The target is a Tat pathway signal protein from Brevundimonas. Its binding site lies across several β-strands and the loops beside them, offering a mix of exposed backbone, nonpolar patches and charged side chains.

Target sequence: MTGGSGGGGGGARQTYIQIGTSTANFSRAGGRRGVLTVETGLDVADTDLHARALQSAPRLRAAYNTVITRVAAGLRGDSPPDVERLARELQAATDQALGRAGARFLLGTVMAF

The starting design was a 79-residue minibinder: MTIIIYNLDDPDDPIFVSDSPERVRKSGKNIVPLPPGEYKIIEIGDEEEIVELEDGEAIRFDEYDEEEDEYVGVRIVRR

All effects on binding were estimated from modeled structures, and none was tested in an experiment. In each trial, a script edited the best design so far, called the template. Edits were carried forward only when the variant scored above it.

Trial 1 changed R to Y at position 23 and D to G at position 46. In the binder's first helix, R23 had formed a salt bridge with target E39, lain against G108 and hydrogen-bonded to T109. Binder D46, in the fourth strand, had no lasting contact. Computed binding went up, and both edits were kept. The tyrosine rested against target Y16, E39, L107 and G108, suggesting that a broad ring suited this surface, although its effect was not isolated.

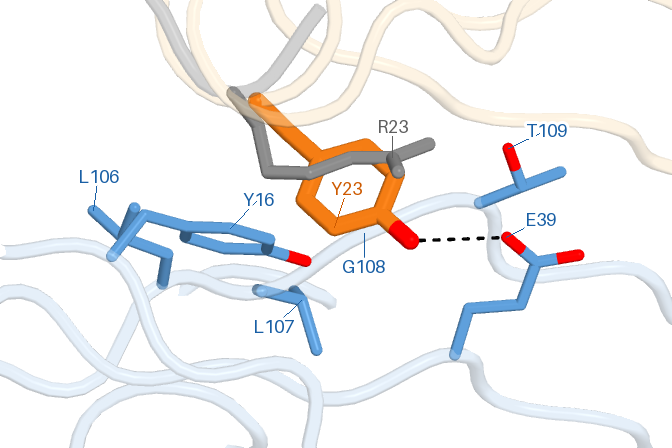
R to Y at position 23, with the old side chain in gray, the new one in orange, and target residues including Y16, E39 and L107 in blue. Throughout, dashed lines are the polar contacts of just the one model drawn; the description keeps to bonds found in a majority of the models.

Trial 2 made two edits in the second strand, F to Y at position 16 and S to E at position 18. Binder F16 had nestled against the target's G77–P81 loop and A112, while the backbones at the two positions hydrogen-bonded to target A112 and V110, respectively. The variant scored far below the template. The model could not place it reliably, so any explanation is tentative, but the added hydroxyl or charge may have been costly to bury.

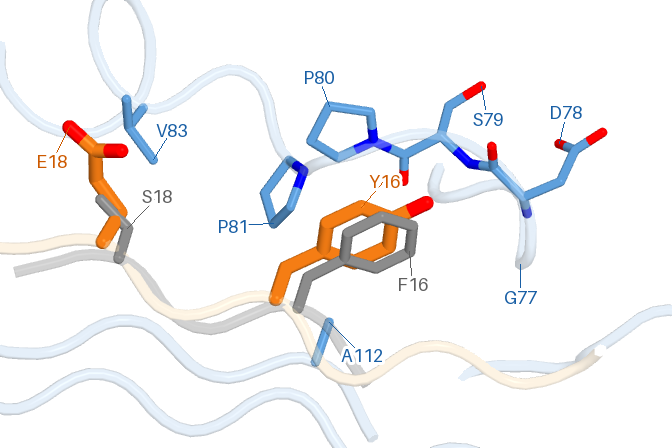
F to Y at position 16 and S to E at position 18, with target G77–P81, V83 and A112.

Trial 3 paired F to M at position 16 with L to G at position 34, replacing the ring beside the target loop and a binder loop residue that only grazed target M111. Computed binding fell sharply, and no dependable bound structure emerged. Methionine may have been a poor substitute for a flat ring, or glycine may have loosened the binder.

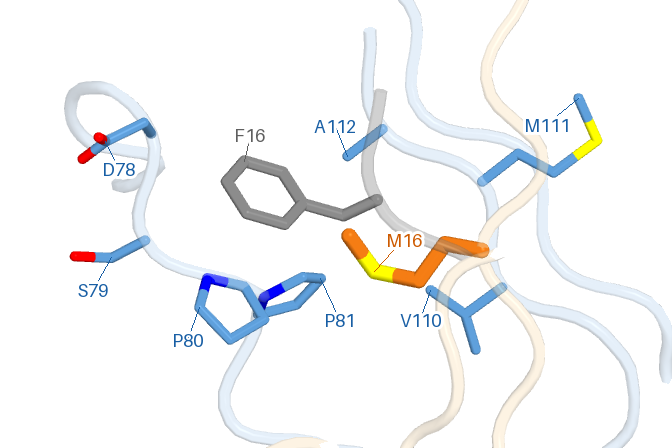
F to M at position 16, with target D78–P81 and V110–A112.

In trial 4, the only edit was E to N at position 22. This helix glutamate had formed a salt bridge with target R104 and touched L106, while sitting near the like charge of D43. The edit was computed to be unfavorable. Asparagine held no steady contact, and a new salt bridge from binder D10 to target R32 did not make up the difference. The glutamate's contacts probably outweighed any repulsion.

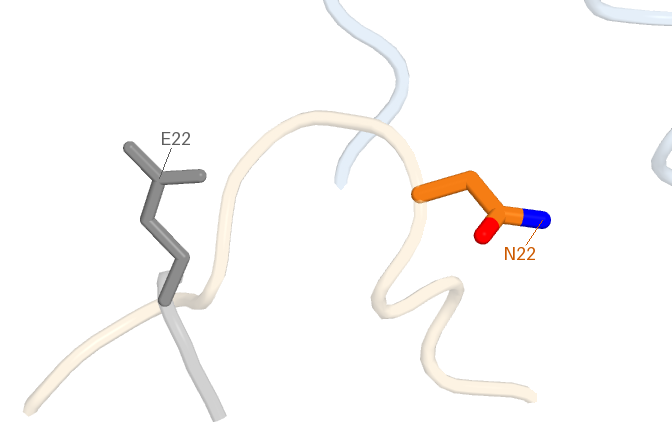
E to N at position 22, with the old binder laid onto the new pose and no target residue close enough to draw.

Trial 5 combined I to Y at position 15, F to W at position 16 and D to M at position 19. On the target, the isoleucine had touched M111 and F113, the phenylalanine had met the G77–P81 loop, and the aspartate had hydrogen-bonded to T109. Computed binding was about unchanged, so the template stayed. Both new rings preserved the old contacts, and tryptophan also reached target R28, while methionine touched T109 without the hydrogen bond. There seemed to be room for larger aromatics, though gains and losses may have canceled.

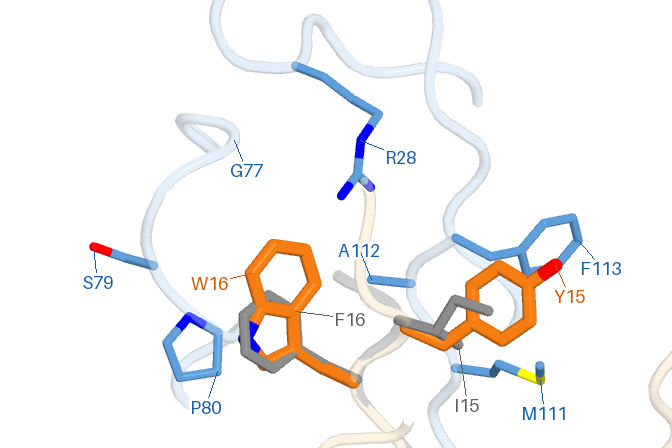
F to W at position 16 and I to Y at position 15, with target residues including R28, P80, M111 and F113.

Trial 6 changed F to I at position 16 alone, removing the ring that lay against the target loop and A112. By the model, this variant was less likely to bind, and its placement was uncertain. Isoleucine is nonpolar but branches close to the backbone, so shape probably mattered here as well as hydrophobicity.

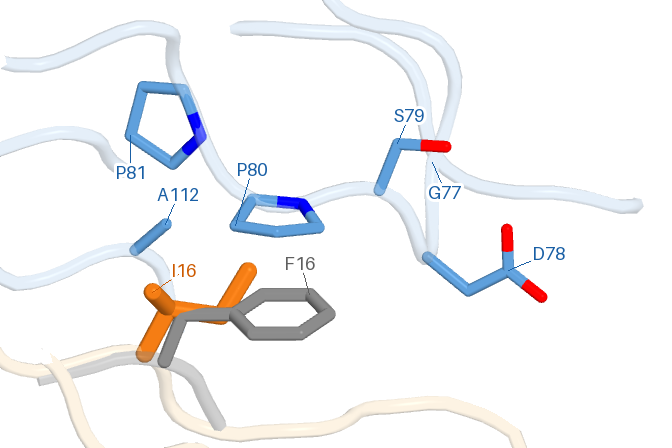
F to I at position 16, beside target G77–P81 and A112.

Trial 7 changed I to N at position 15, which had touched target M111 and F113, and F to L at position 16, beside the target loop. It scored below the template, with no trustworthy pose to inspect. A polar side chain facing a greasy patch, the missing ring, or both could have been responsible.

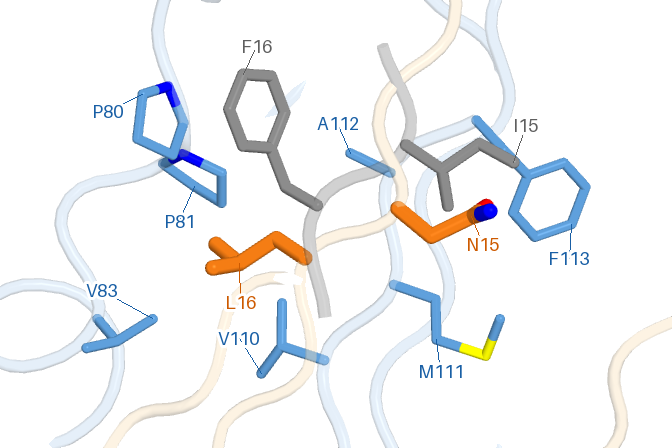
F to L at position 16 and I to N at position 15, with target P80, P81, V83 and V110–F113.

Trial 8 tried F to P at position 16, where phenylalanine had supplied both loop packing and a backbone hydrogen bond to target A112. Computed binding went down. Proline still touched target P80, P81 and A112, but lost G77 through S79 and the hydrogen bond. Its short reach and lack of a backbone NH plausibly explain those losses.

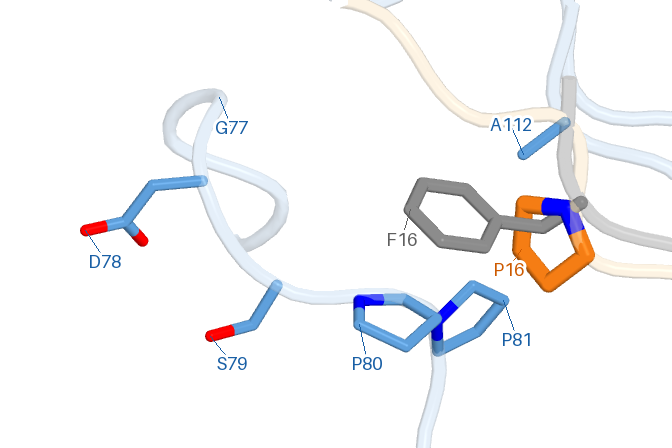
F to P at position 16, with target G77–P81 and A112.

Trial 9 changed K to R at position 26 and E to N at position 43. The helix lysine had leaned on target Y16 and L106 and formed a salt bridge with target D43, while the third-strand glutamate had no regular partner. The pair was computed to be favorable and entered the template. Arginine retained the salt bridge and the Y16 contact and added a hydrogen bond to target T15, though it approached positively charged R104. The added bond may have helped, but neither edit was tested alone.

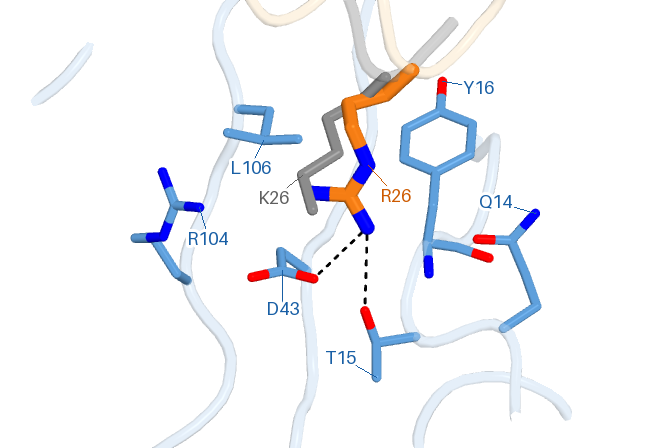
K to R at position 26, with target residues including T15, Y16, D43 and R104.

Trial 10 changed R to I at position 60, a fifth-strand site with no sustained target contact. The variant scored above the template and replaced it. Isoleucine made no steady contact either. Elsewhere, some contacts disappeared and others formed, including a hydrogen bond from binder D19 to the backbone of target T109. The contacts offer no direct explanation for the gain.

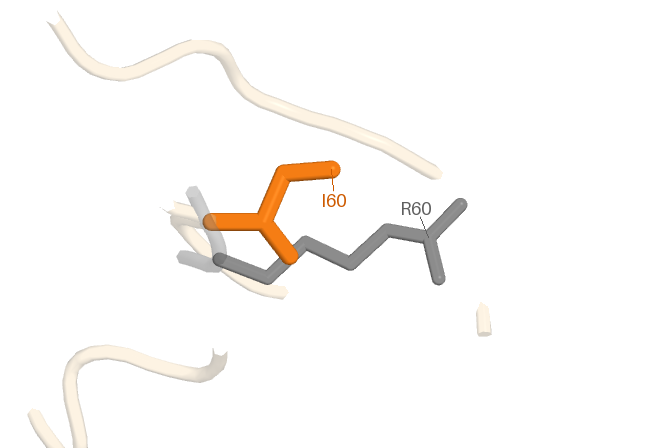
R to I at position 60, with no target residue near enough to draw.

Trial 11 joined D to L at position 19 with F to Q at position 61. The loop aspartate had hydrogen-bonded to target T109, and the fifth-strand phenylalanine had no persistent contact. The variant scored about level with the template and was not kept. Leucine only brushed T109, while binder Y23 gained a hydrogen bond to target E39, perhaps offsetting the loss.

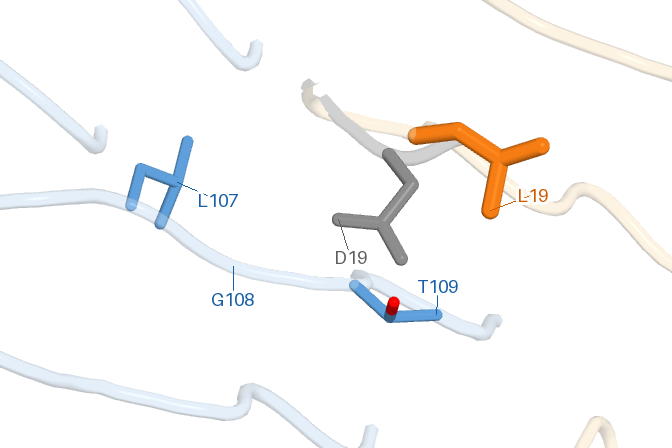
D to L at position 19, beside target L107, G108 and T109.

Trial 12 introduced R to Y at position 26 and L to F at position 34. The arginine had engaged target T15, Y16, D43 and L106, and the leucine by now rested on M111. The model made this variant far less likely to bind and could not settle on its position. Tyrosine cannot form the salt bridge to target D43, which is one possible cause, and extra bulk at position 34 is another.

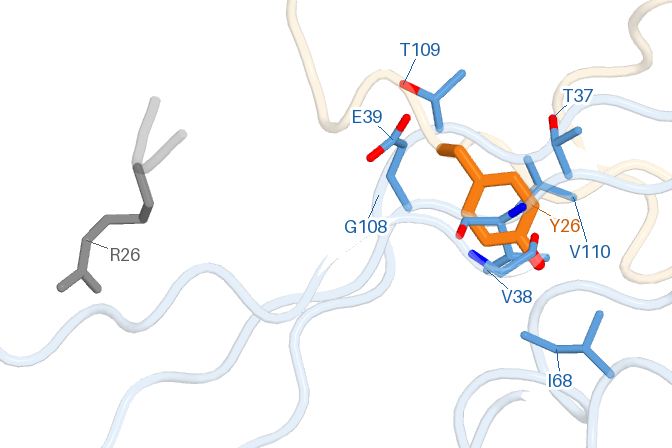
R to Y at position 26, with the variant laid onto the earlier design's pose and target residues including T37–E39 and G108–V110.

In trial 13, the edits were E to S at position 22 and Y to F at position 23. The glutamate had paired with target R104, while the tyrosine had hydrogen-bonded to target Q18 and touched E39, L107 and G108. Computed binding dropped steeply. Phenylalanine still packed broadly, but serine found no stable partner. Losing the salt bridge probably hurt, as in trial 4, and losing the tyrosine hydroxyl may have added to the cost.

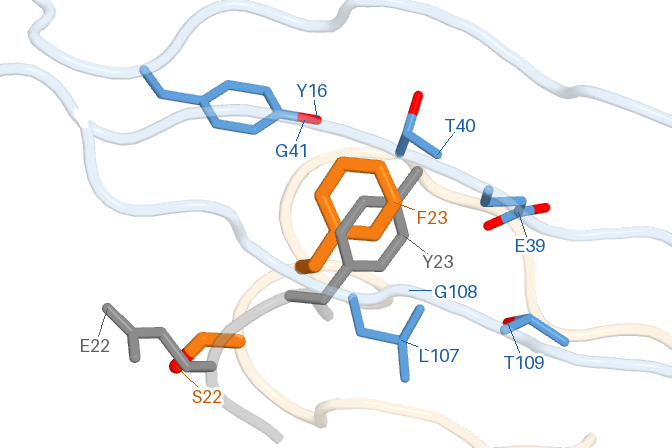
Y to F at position 23 and E to S at position 22, with target Y16, E39–G41 and L107–T109.

Trial 14 changed E to R at position 22 and L to Q at position 34, the partners of target R104 and M111, respectively. The combination was computed to be strongly unfavorable, and the complex could not be modeled with confidence. Reversing the charge likely turned attraction to R104 into repulsion, and glutamine may have been too polar for M111.

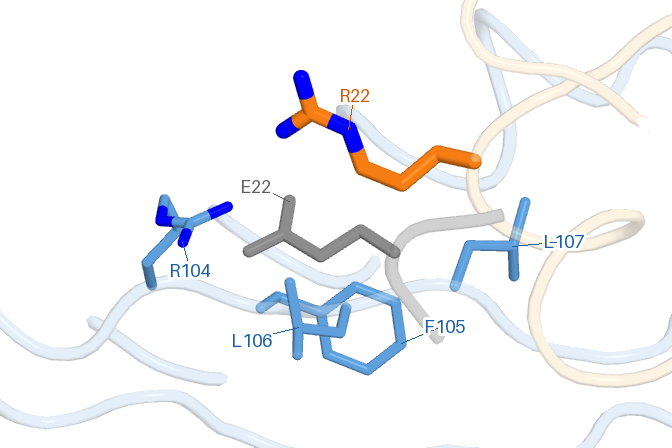
E to R at position 22, with the variant laid onto the earlier design's pose beside target R104–L107.

Trial 15 changed D to E at position 12, R to K at position 26 and E to L at position 68. The arginine had bridged to target D43 close to R104, and the other two, both in loops, had no steady contacts. Computed binding rose, and all three edits were carried forward. The longer binder E12 formed a salt bridge with target R32. Lysine kept target Y16, D43 and L106 without the close approach to R104, and leucine stayed out of contact. Better charge pairing may explain the gain, but because position 26 had now changed in both directions alongside other edits, neither K nor R was shown to be superior.

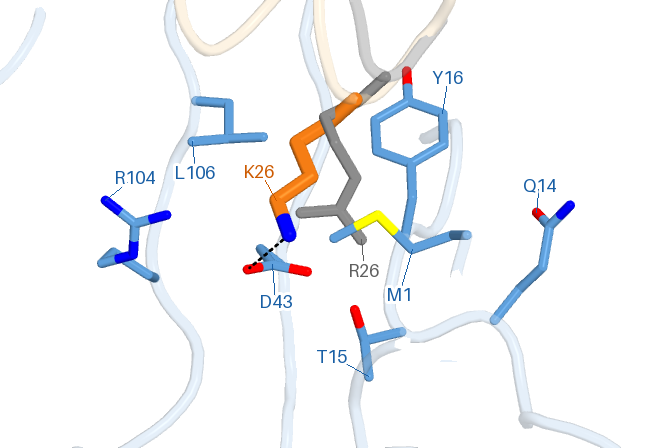
R to K at position 26, with target residues including Y16, D43, R104 and L106.

Trial 16 made the edits I to F at position 15, next to target M111 and F113, and K to W at position 26, next to target Y16, D43 and L106. It scored far below the template, and its binding geometry was unresolved. Since position 15 had accepted a ring in trial 5, suspicion falls more on replacing the positive charge at position 26 with an aromatic.

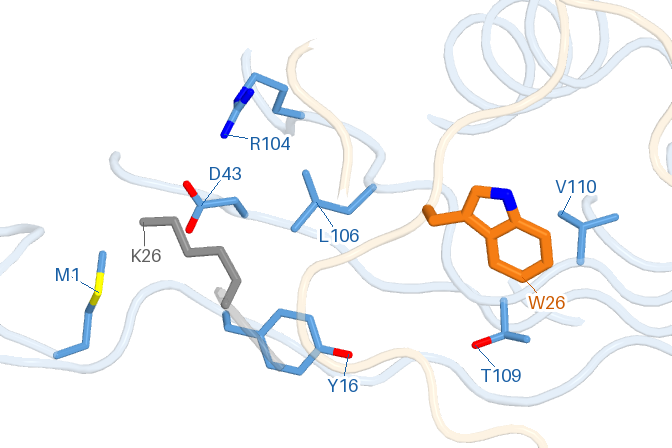
K to W at position 26, with the variant laid onto the earlier design's pose and target residues including Y16, D43 and L106.

Trial 17 changed D to E at position 13 and S to F at position 18. The loop aspartate had touched target R28 and formed a salt bridge with R32, and the serine had paired its backbone with target V110. Computed binding declined. Yet glutamate formed salt bridges with both arginines, and phenylalanine kept the backbone bond while reaching target V83, L107 and V110. Binder P14 did lose its backbone hydrogen bond to target R28, but the contacts do not clearly explain the result.

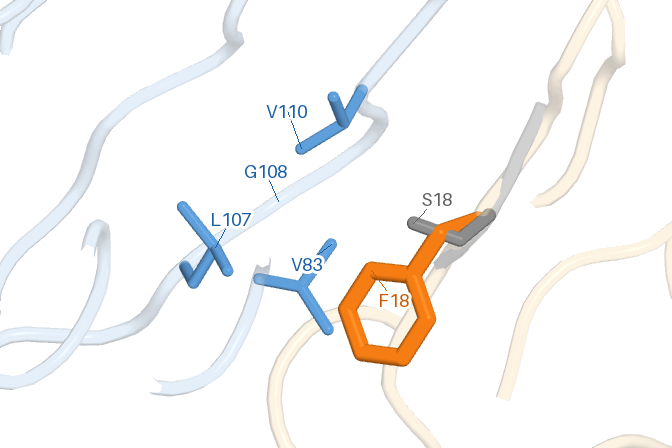
S to F at position 18, with target V83, L107, G108 and V110.

Trial 18 combined S to G at position 20, E to I at position 49 and E to R at position 70. The loop serine had hydrogen-bonded to the backbone of target L107, while neither strand glutamate had a lasting contact. This variant was much less likely to bind, by the model. Glycine only skimmed target L107 and G108, and neighboring binder D19 lost its hydrogen bonds to target T109. A floppier loop is a plausible cause, though the other edits may have contributed.

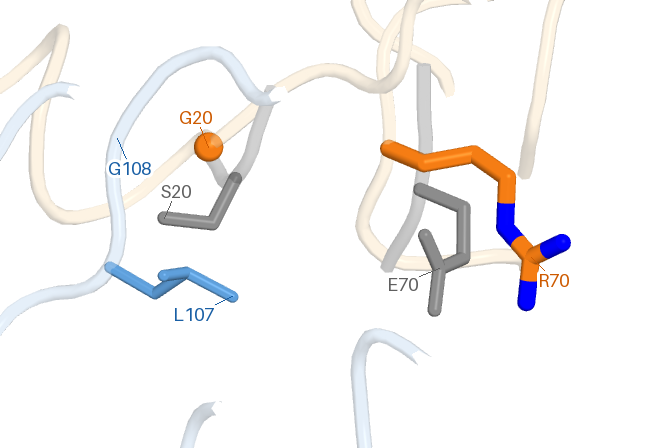
S to G at position 20 and E to R at position 70, with target L107 and G108.

The best design overall came from trial 15: MTIIIYNLDDPEDPIFVSDSPEYVRKSGKNIVPLPPGEYKIINIGGEEEIVELEDGEAIIFDEYDEELDEYVGVRIVRR

It scored far above the start and had a confidently predicted interface. It carried D to E at position 12, R to Y at position 23, E to N at position 43, D to G at position 46, R to I at position 60 and E to L at position 68. Position 26 had returned to lysine.

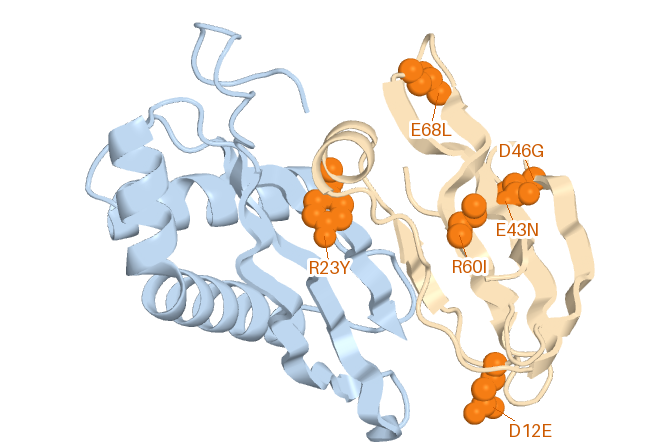
The whole final complex, with the target in pale blue, the binder in pale orange and side chains that differ from the start as orange spheres.

Against this target, the predictions favored a binder strand whose backbone paired with target V110 and A112. Along it, they favored a large, mostly nonpolar side chain at position 15 for target M111 and F113, and phenylalanine, or possibly tryptophan, at position 16 for the loop around target P80. The best design also kept a small serine at position 18, a hydrogen-bonding serine at position 20 and a leucine at position 34 against target M111, although these were only varied alongside other edits. Position 19 appeared more forgiving.

In the helix, the model favored glutamate at position 22 for target R104, tyrosine at position 23 across target Y16, E39 and L107, and lysine or arginine at position 26 for target D43. Acidic residues at positions 10, 12 and 13 complemented target R32. The predictions argued against nonaromatic residues at position 16 and against losing the acid at position 22. With less certainty, because the edits came in combinations, they also disfavored aromatics at position 26, bulk or charge at position 18, and glycine at position 20.